Side-chain swaps in a minibinder against a DUF2591 domain-containing protein

The target was a DUF2591 domain-containing protein from Betaproteobacteria.

Target sequence: MKVAELKGALLDYWAGKTDGKKVFIHACVNGAACSVHDRTQWSESSNYSPSTDWSQGGPITEREGIEMFYITKGDVKLPYACFKGLQYSGPDPLIAAMRCYVASKFGEEVPDE

Starting binder sequence: QRFSARERRRLLEQMQAFADVIQRLGLTDLPEDLRALERAYQAGDVEEAERAYHRIFDGVHEAQEAQ

A model of the two together, with the target as the first chain:
């Protein structure tokens, strides 16, 4: 699967692997979700969603120095991110940033499932 | 009753996530560990629940990575 197409729980899963975390994907009420292993709070939340939750994704972008920006095309601002010479777009800057992060470790494609 | 109401809700959700992956991947090693987690949860045995949780999480993680 191309990194440029990753979104949702699958993007979160590969972002977790990039960050060296233990993660797995499972079904939930509204589709798929990603769980992460937190040994210090094992009985609390295990939800891992850095591509949609700024409280989780923001620290990653700040720690790594991932640049997020918009390119204006006509009446539309298109979200992008840049990291280690890689550039990706997405429906929002955080998705673009997480795609850059994943590609920095695994390249332009990841194994399917 | 060693678990708060919030912790119980989260643990029940996580047990369902474990069960989903175990069934979907056809894992044969982990169903007994999941039952052990369920028993520890019902008994309020926090130490055994923690041990079972980590065994299952590690097992599910490894199995999914092998895909």
């Amino acid at each position: 699967m191309k990194v440029a197409e990753l979104k949702g729980a699958l993007l979160d899963y590969w972002a977790g692997k990039t960050d060296g975390k233990k993660v797995f994907i499972h079904a939930c009420v509204n589709g798929a979700a990603c769980s992460v292993h937190d040994r210090t709070q094992w009985s609390e939340s295990s939800n891992y969603s850095p591509s949609t939750d700024w409280s989780q994704g923001g620290p990653i972008t700040e720690r790594e120095g991932i640049e997020m920006f918009y390119i204006t095309k006509g009446d539309v601002k298109l979200p992008y991110a840049c990291f280690k010479g890689l550039q990706y777009s997405g429906p929002d800057p955080l998705i673009a940033a997480m795609r850059c992060y994943v590609a920095s470790k695994f390249g332009e494609e990841v194994p399917d499932e | 009753q060693r678990f708060s109401a919030r912790e119980r809700r989260r643990l029940l959700e996580q047990m369902q996530a474990f069960a989903d992956v175990i069934q979907r991947l056809g894992l044969t090693d982990l169903p007994e560990d999941l039952r052990a987690l369920e028993r520890a949860y019902q008994a309020g045995d926090v130490e055994e629940a923690e041990r079972a949780y980590h065994r299952i999480f590690d097992g599910v993680h490894e199995a999914q990575e092998a895909q």

All structures and binding effects described here were computed, not measured.

The first variant made the swaps V46L and E50Y in the binder's third helix, and it came out behind the starting design in the prediction. E50 had rested against the target's W42, which V46 only grazed. Leucine and tyrosine are plausible partners for a tryptophan, yet with both present the binder could not be placed reliably on the target. The added bulk may have been hard to accommodate, and neither swap was kept.

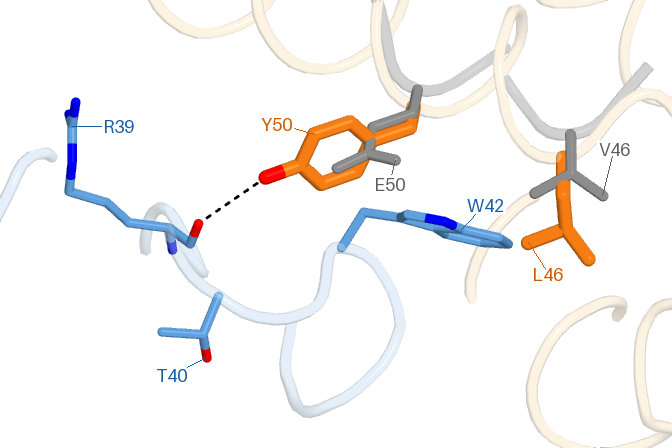
V46L and E50Y are shown near the target's R39, T40 and W42, with old side chains in gray, new ones in orange and target residues in blue. Throughout, dashed lines are the polar contacts of just the one model drawn; the description keeps to bonds found in a majority of the models.

The next variant changed the starting design by E50Q alone, and the predicted effect was negative. Glutamine has nearly the shape of glutamate but lacks its charge, so it might have been expected to lie against the target's W42 in the same way. No dependable model of the complex emerged, leaving the cause unclear, and the starting design stayed in place.

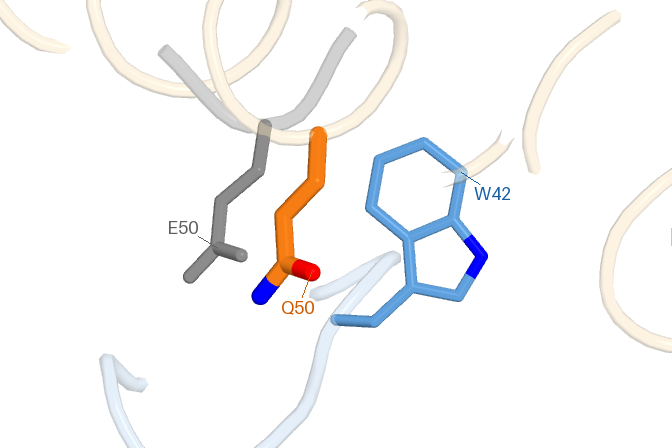
E50Q is shown beside the target's W42.

Combining Q14E in the first helix with V46Y and Q64D in the third was predicted to be very damaging. Q14 had formed a hydrogen bond with the target's S46, while Q64 lay against the target's F24 and I25 and bonded to the backbone of I25. Carboxylates cannot donate hydrogen bonds as amides do, and aspartate also has a shorter reach. Either could have mattered, as could a tyrosine near the target's W42, but the variant's position on the target was too uncertain to tell.

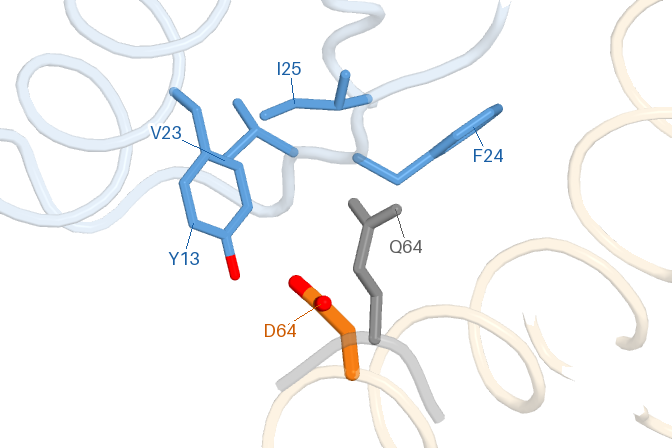
Q64D is overlaid on the earlier design's pose, near the target's Y13, V23, F24 and I25.

With the single swap R10N in the first helix, the binder came out far ahead in the prediction. Arginine had simply leaned on the target's loop residues E44 and S45. Asparagine kept that contact and added hydrogen bonds to the backbone of the target's S43 and S46, and to the S46 side chain. A short amide that both donates and accepts hydrogen bonds seems to have matched this loop better than a long, flexible cation, even with an acidic residue close by.

Nearby, the binder's Q14 gained a hydrogen bond to the target's S35, and its R6 gained one to the backbone of the target's E44. The binder's A49 eased away from the target's W42, and its H61 lost a bond to the backbone of the target's V23. This variant became the best design so far, and N10 was carried forward.

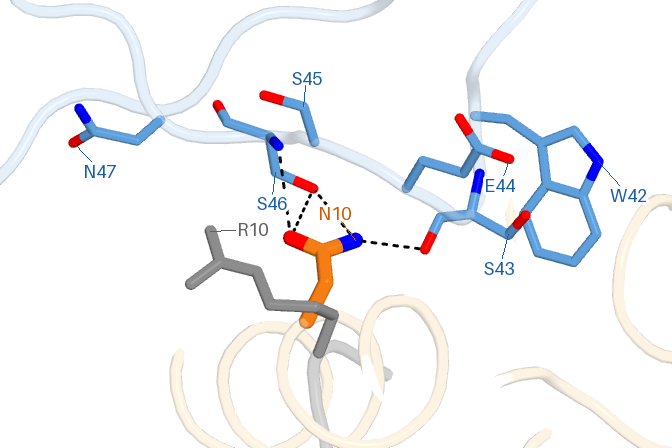
R10N is shown against the target's stretch from W42 to N47.

On that new background, the third-helix swaps Y53Q and D58A had a strongly negative predicted effect. Y53 had been doing two jobs, lying against the target's W42 and hydrogen bonding to its S46, while D58 formed a salt bridge with the target's K22. Removing an aromatic ring and a charge together probably explains why no reliable binding arrangement was found, though their shares could not be separated.

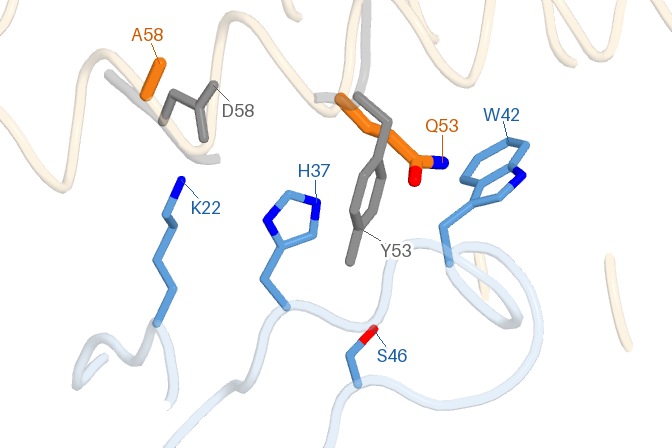
Y53Q and D58A are overlaid on the earlier design's pose, with the target's K22, H37, W42 and S46.

A variant with R6K and E7K in the first helix and A49L in the third fell far behind the best design so far in the prediction. E7K removed a negative charge close to the target's E44, and L49 reached the target's W42, both of which look helpful in isolation. However, K7 lacked glutamate's hydrogen bond to the target's S43, K6 made no lasting contact, and the binder's N10 lost its bonds to the target's S46. Loosening the hold on this loop may have cost more than relieving the repulsion could repay.

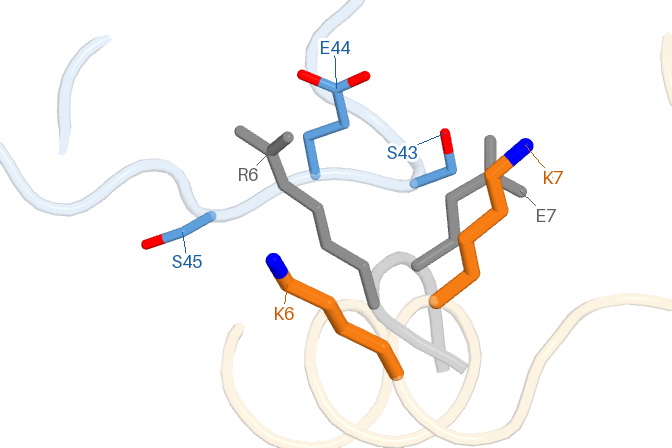
R6K and E7K are shown beside the target's S43, E44 and S45.

D58Q and E65Y, both in the third helix, were together predicted to be highly damaging. D58 had paired with the target's K22, and E65 with its K17, while also hydrogen bonding to its Y13. Neutral replacements cannot form salt bridges, so the result suggests that this lysine-bearing patch favors acidic partners. The new contacts were unknown, because the modelled complex was unreliable.

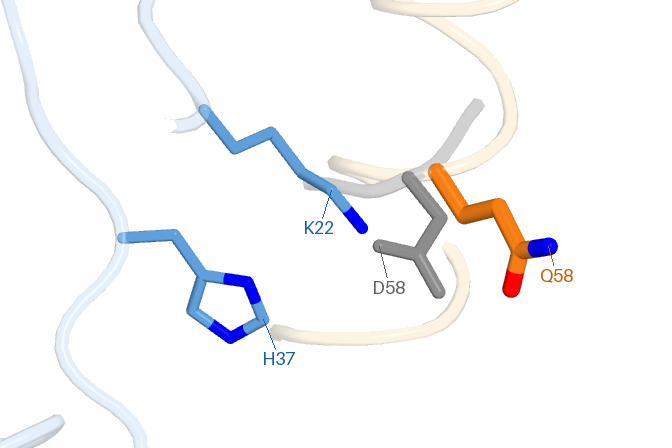
D58Q is overlaid on the earlier design's pose, near the target's K22 and H37.

Next came D20F in the first helix with A49Y and F57S in the third, and the predicted effect was sharply negative. F57 had nestled among the target's K22, F24, S35, V36 and H37, a space that serine is much too small to fill. D20F also removed the group that bonded to the backbone of the target's A27, and A49Y added bulk near its W42. Any of these could explain why the binder found no convincing placement.

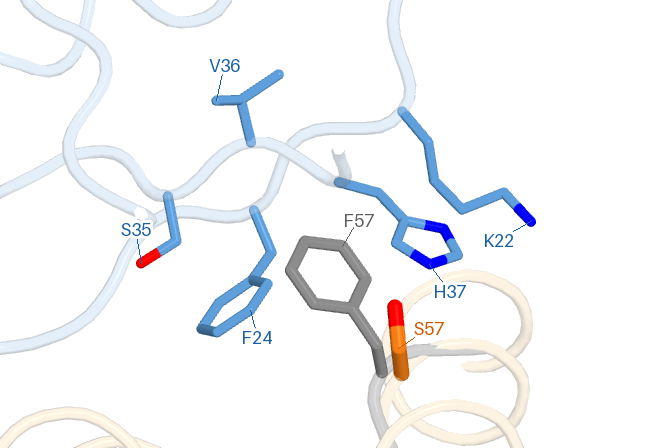
F57S is overlaid on the earlier design's pose, among the target's K22, F24, S35, V36 and H37.

The swaps Q14Y, F18W and V60F introduced larger, aromatic side chains, and the variant came out far behind in the prediction. The binder's F18 and V60 had met the target's F24 from the first and third helices, and Q14 had bonded to the target's S35. No trustworthy complex was obtained. A reasonable inference is that the space around the target's F24 was already well filled and the larger rings crowded it.

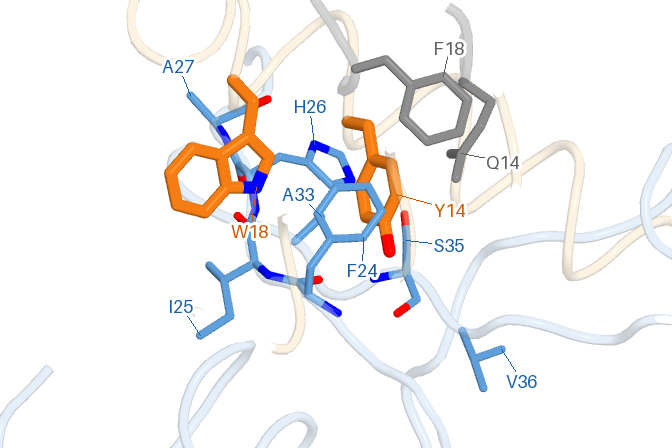
Q14Y and F18W are overlaid on the earlier design's pose, near target residues including F24, H26 and S35.

Pairing R24K in the first helix with H61A in the third was predicted to be advantageous. Position 24 stayed at the fringe, brushing the target's A27 instead of its I25 and H26. H61 had touched the target's K22 and V23, whereas alanine touched only K22. The binder's D58 gained a hydrogen bond to the target's H37, while its E50 and E65 lost theirs to the target's W42 and Y13, respectively. A smaller residue at 61 may have let the helix settle differently, but these contacts do not clearly explain the gain. Both swaps joined N10 in the best design so far.

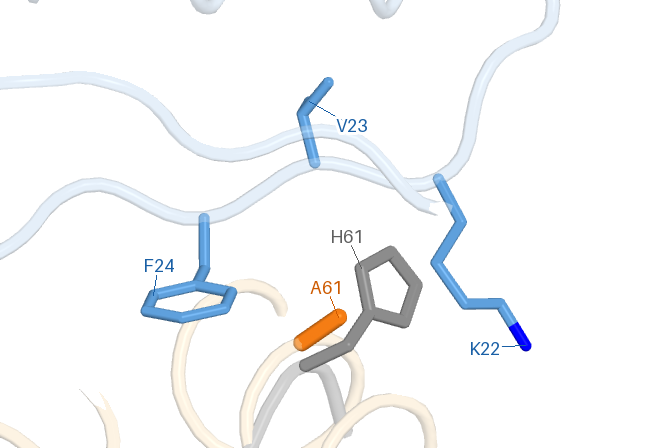
H61A is shown beside the target's K22, V23 and F24.

E13Q in the first helix, together with E50Q, was predicted to be tolerated, leaving the design about level. Binder position 13 had no stable contact before or after, and Q50 lay against the target's W42 as glutamate had, although the binder's D58 lost its bond to the target's H37. E50Q had been unfavorable in the starting design, so its effect apparently depended on the surrounding sequence. Neither swap was kept.

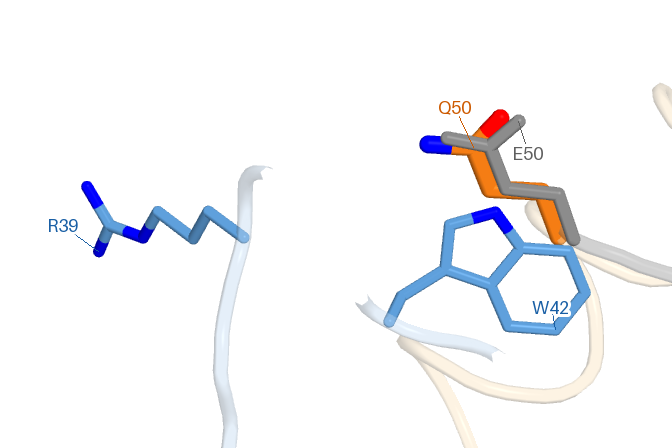
E50Q is shown with the target's R39 and W42.

For the third-helix swaps A49L, A61Y and E62R, the predicted effect was strongly negative. L49 reached the target's W42 and Y61 restored contact with its V23, but R62 brought a positive charge close to its K22. The binder's E7 also lost its hydrogen bond to the target's S43. Charge repulsion and a disturbed loop contact are plausible causes, and the extra packing did not make up the difference.

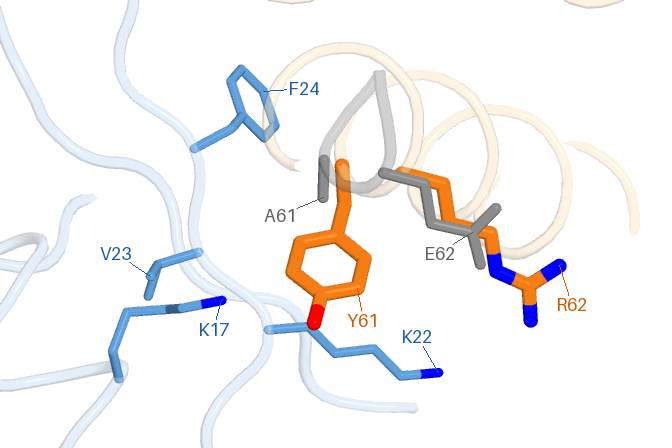
A61Y and E62R are shown near the target's K17, K22, V23 and F24.

V60R, made alone in the third helix, was predicted to be severely damaging. Valine had offered a compact, nonpolar surface to the target's F24. Arginine would put a long, charged side chain in that hydrophobic spot, probably with too little room or water around it. Consistent with this, the variant had no well-defined position on the target.

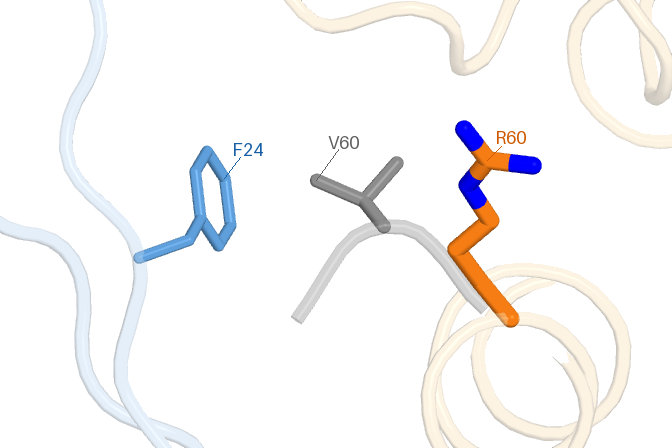
V60R is overlaid on the earlier design's pose, next to the target's F24.

A variant carrying R6A, Q14N and E62D came out far behind in the prediction. Shortening Q14 to asparagine exchanged its hydrogen bond to the target's S35 for one to S46. D62 formed a salt bridge with the target's K22, which the binder's D58 gave up. Although A6 touched the target's E44, the binder's E7 and L11 lost their packing against the target's E44 and S43, respectively. The first helix may therefore have fitted the loop less well.

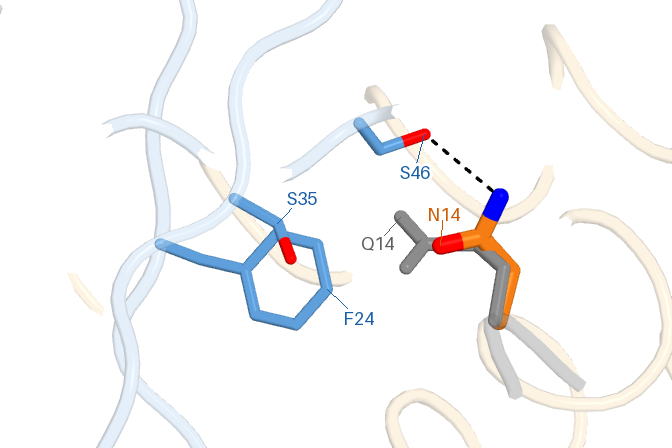
Q14N is shown with the target's F24, S35 and S46.

When Q14N and E62D were instead combined with E50Q, the predicted effect was negative, though less severe. N14 again bonded to the target's S46 instead of S35, D62 again paired with its K22, and Q50 stayed against its W42. The binder's E7 and N10 lost packing against the target's E44 and S45, respectively. Since E50Q had been tolerated on this background, suspicion fell on the shared swaps, perhaps on asparagine's shorter reach at position 14.

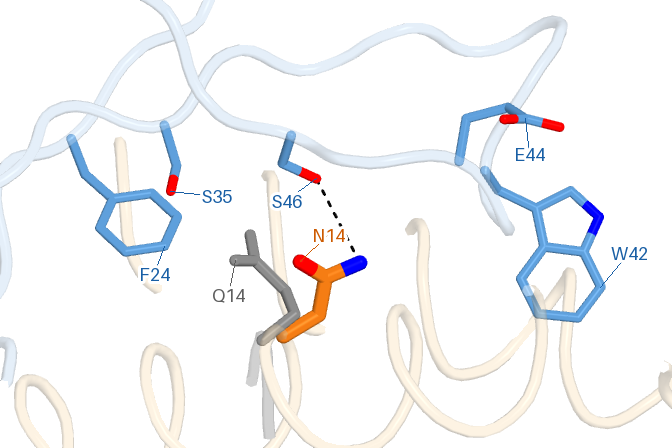
Q14N is shown among the target's F24, S35, W42, E44 and S46.

Another variant combined Q1S at the binder's N-terminus, A36R in its second helix and E62D, and it came out ahead in the prediction. Positions 1 and 36 made no persistent target contact in either form. Where E62 had lacked a steady partner, D62 took over the salt bridge to the target's K22, and the binder's D58 was paired with the target's R39 while still bonded to its H37. This arrangement of charges is a plausible source of the gain, although E62D was never tested alone. The result also pointed toward Q14N as a liability in the two preceding variants. All three swaps were kept.

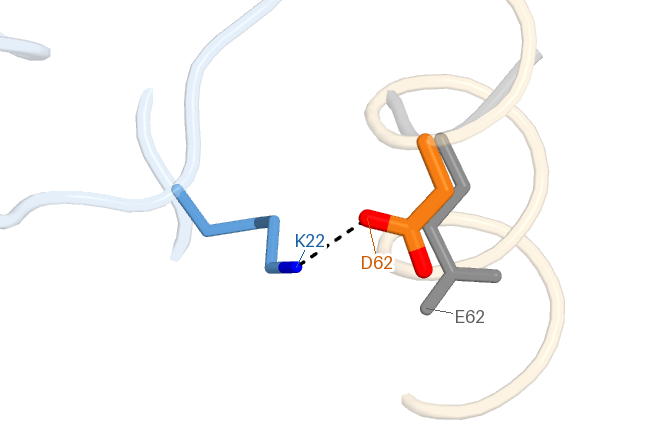
E62D is shown beside the target's K22.

That variant was the best design overall. It carried Q1S, R10N, R24K, A36R, H61A and E62D, came out far ahead of the starting design in the prediction, and had a confidently modelled interface.

Final binder sequence: SRFSARERRNLLEQMQAFADVIQKLGLTDLPEDLRRLERAYQAGDVEEAERAYHRIFDGVADAQEAQ

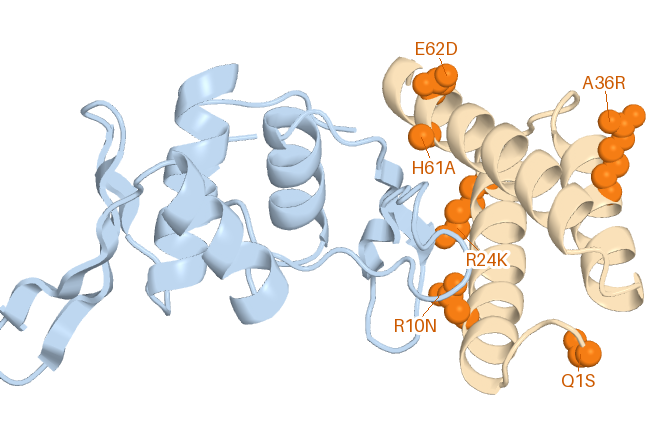
The whole final complex is shown with the target in pale blue, the binder in pale orange and the side chains that differ from the start as orange spheres.

Against this target, the predictions favored a first helix with well-placed polar groups along the target's S43 to S46 loop. The clearest preference was asparagine at binder position 10, the only gain traced to a single swap. It was accompanied by glutamate at 7 for the target's S43, glutamine at 14 to reach its S35, and aspartate at 20 for the backbone of its A27.

The favored designs also kept close packing around the target's aromatic residues. The binder's F3, L11, Y53 and H54 met the target's W42, while the binder's A17, F18, V21, F57, V60 and Q64 surrounded the target's F24. Along the end of the third helix, the predictions favored acidic residues at 58, 62 and 65, facing the target's R39, K22 and K17, with a small residue at 61.

The clearest thing to avoid was arginine in place of the compact, nonpolar V60. The other warnings came from combined swaps and are less certain: a positive charge at binder position 62, lysines at 6 and 7, replacing Q14, removing the rings at 53 or 57, and adding bulk at 46 or 49 beside the target's W42.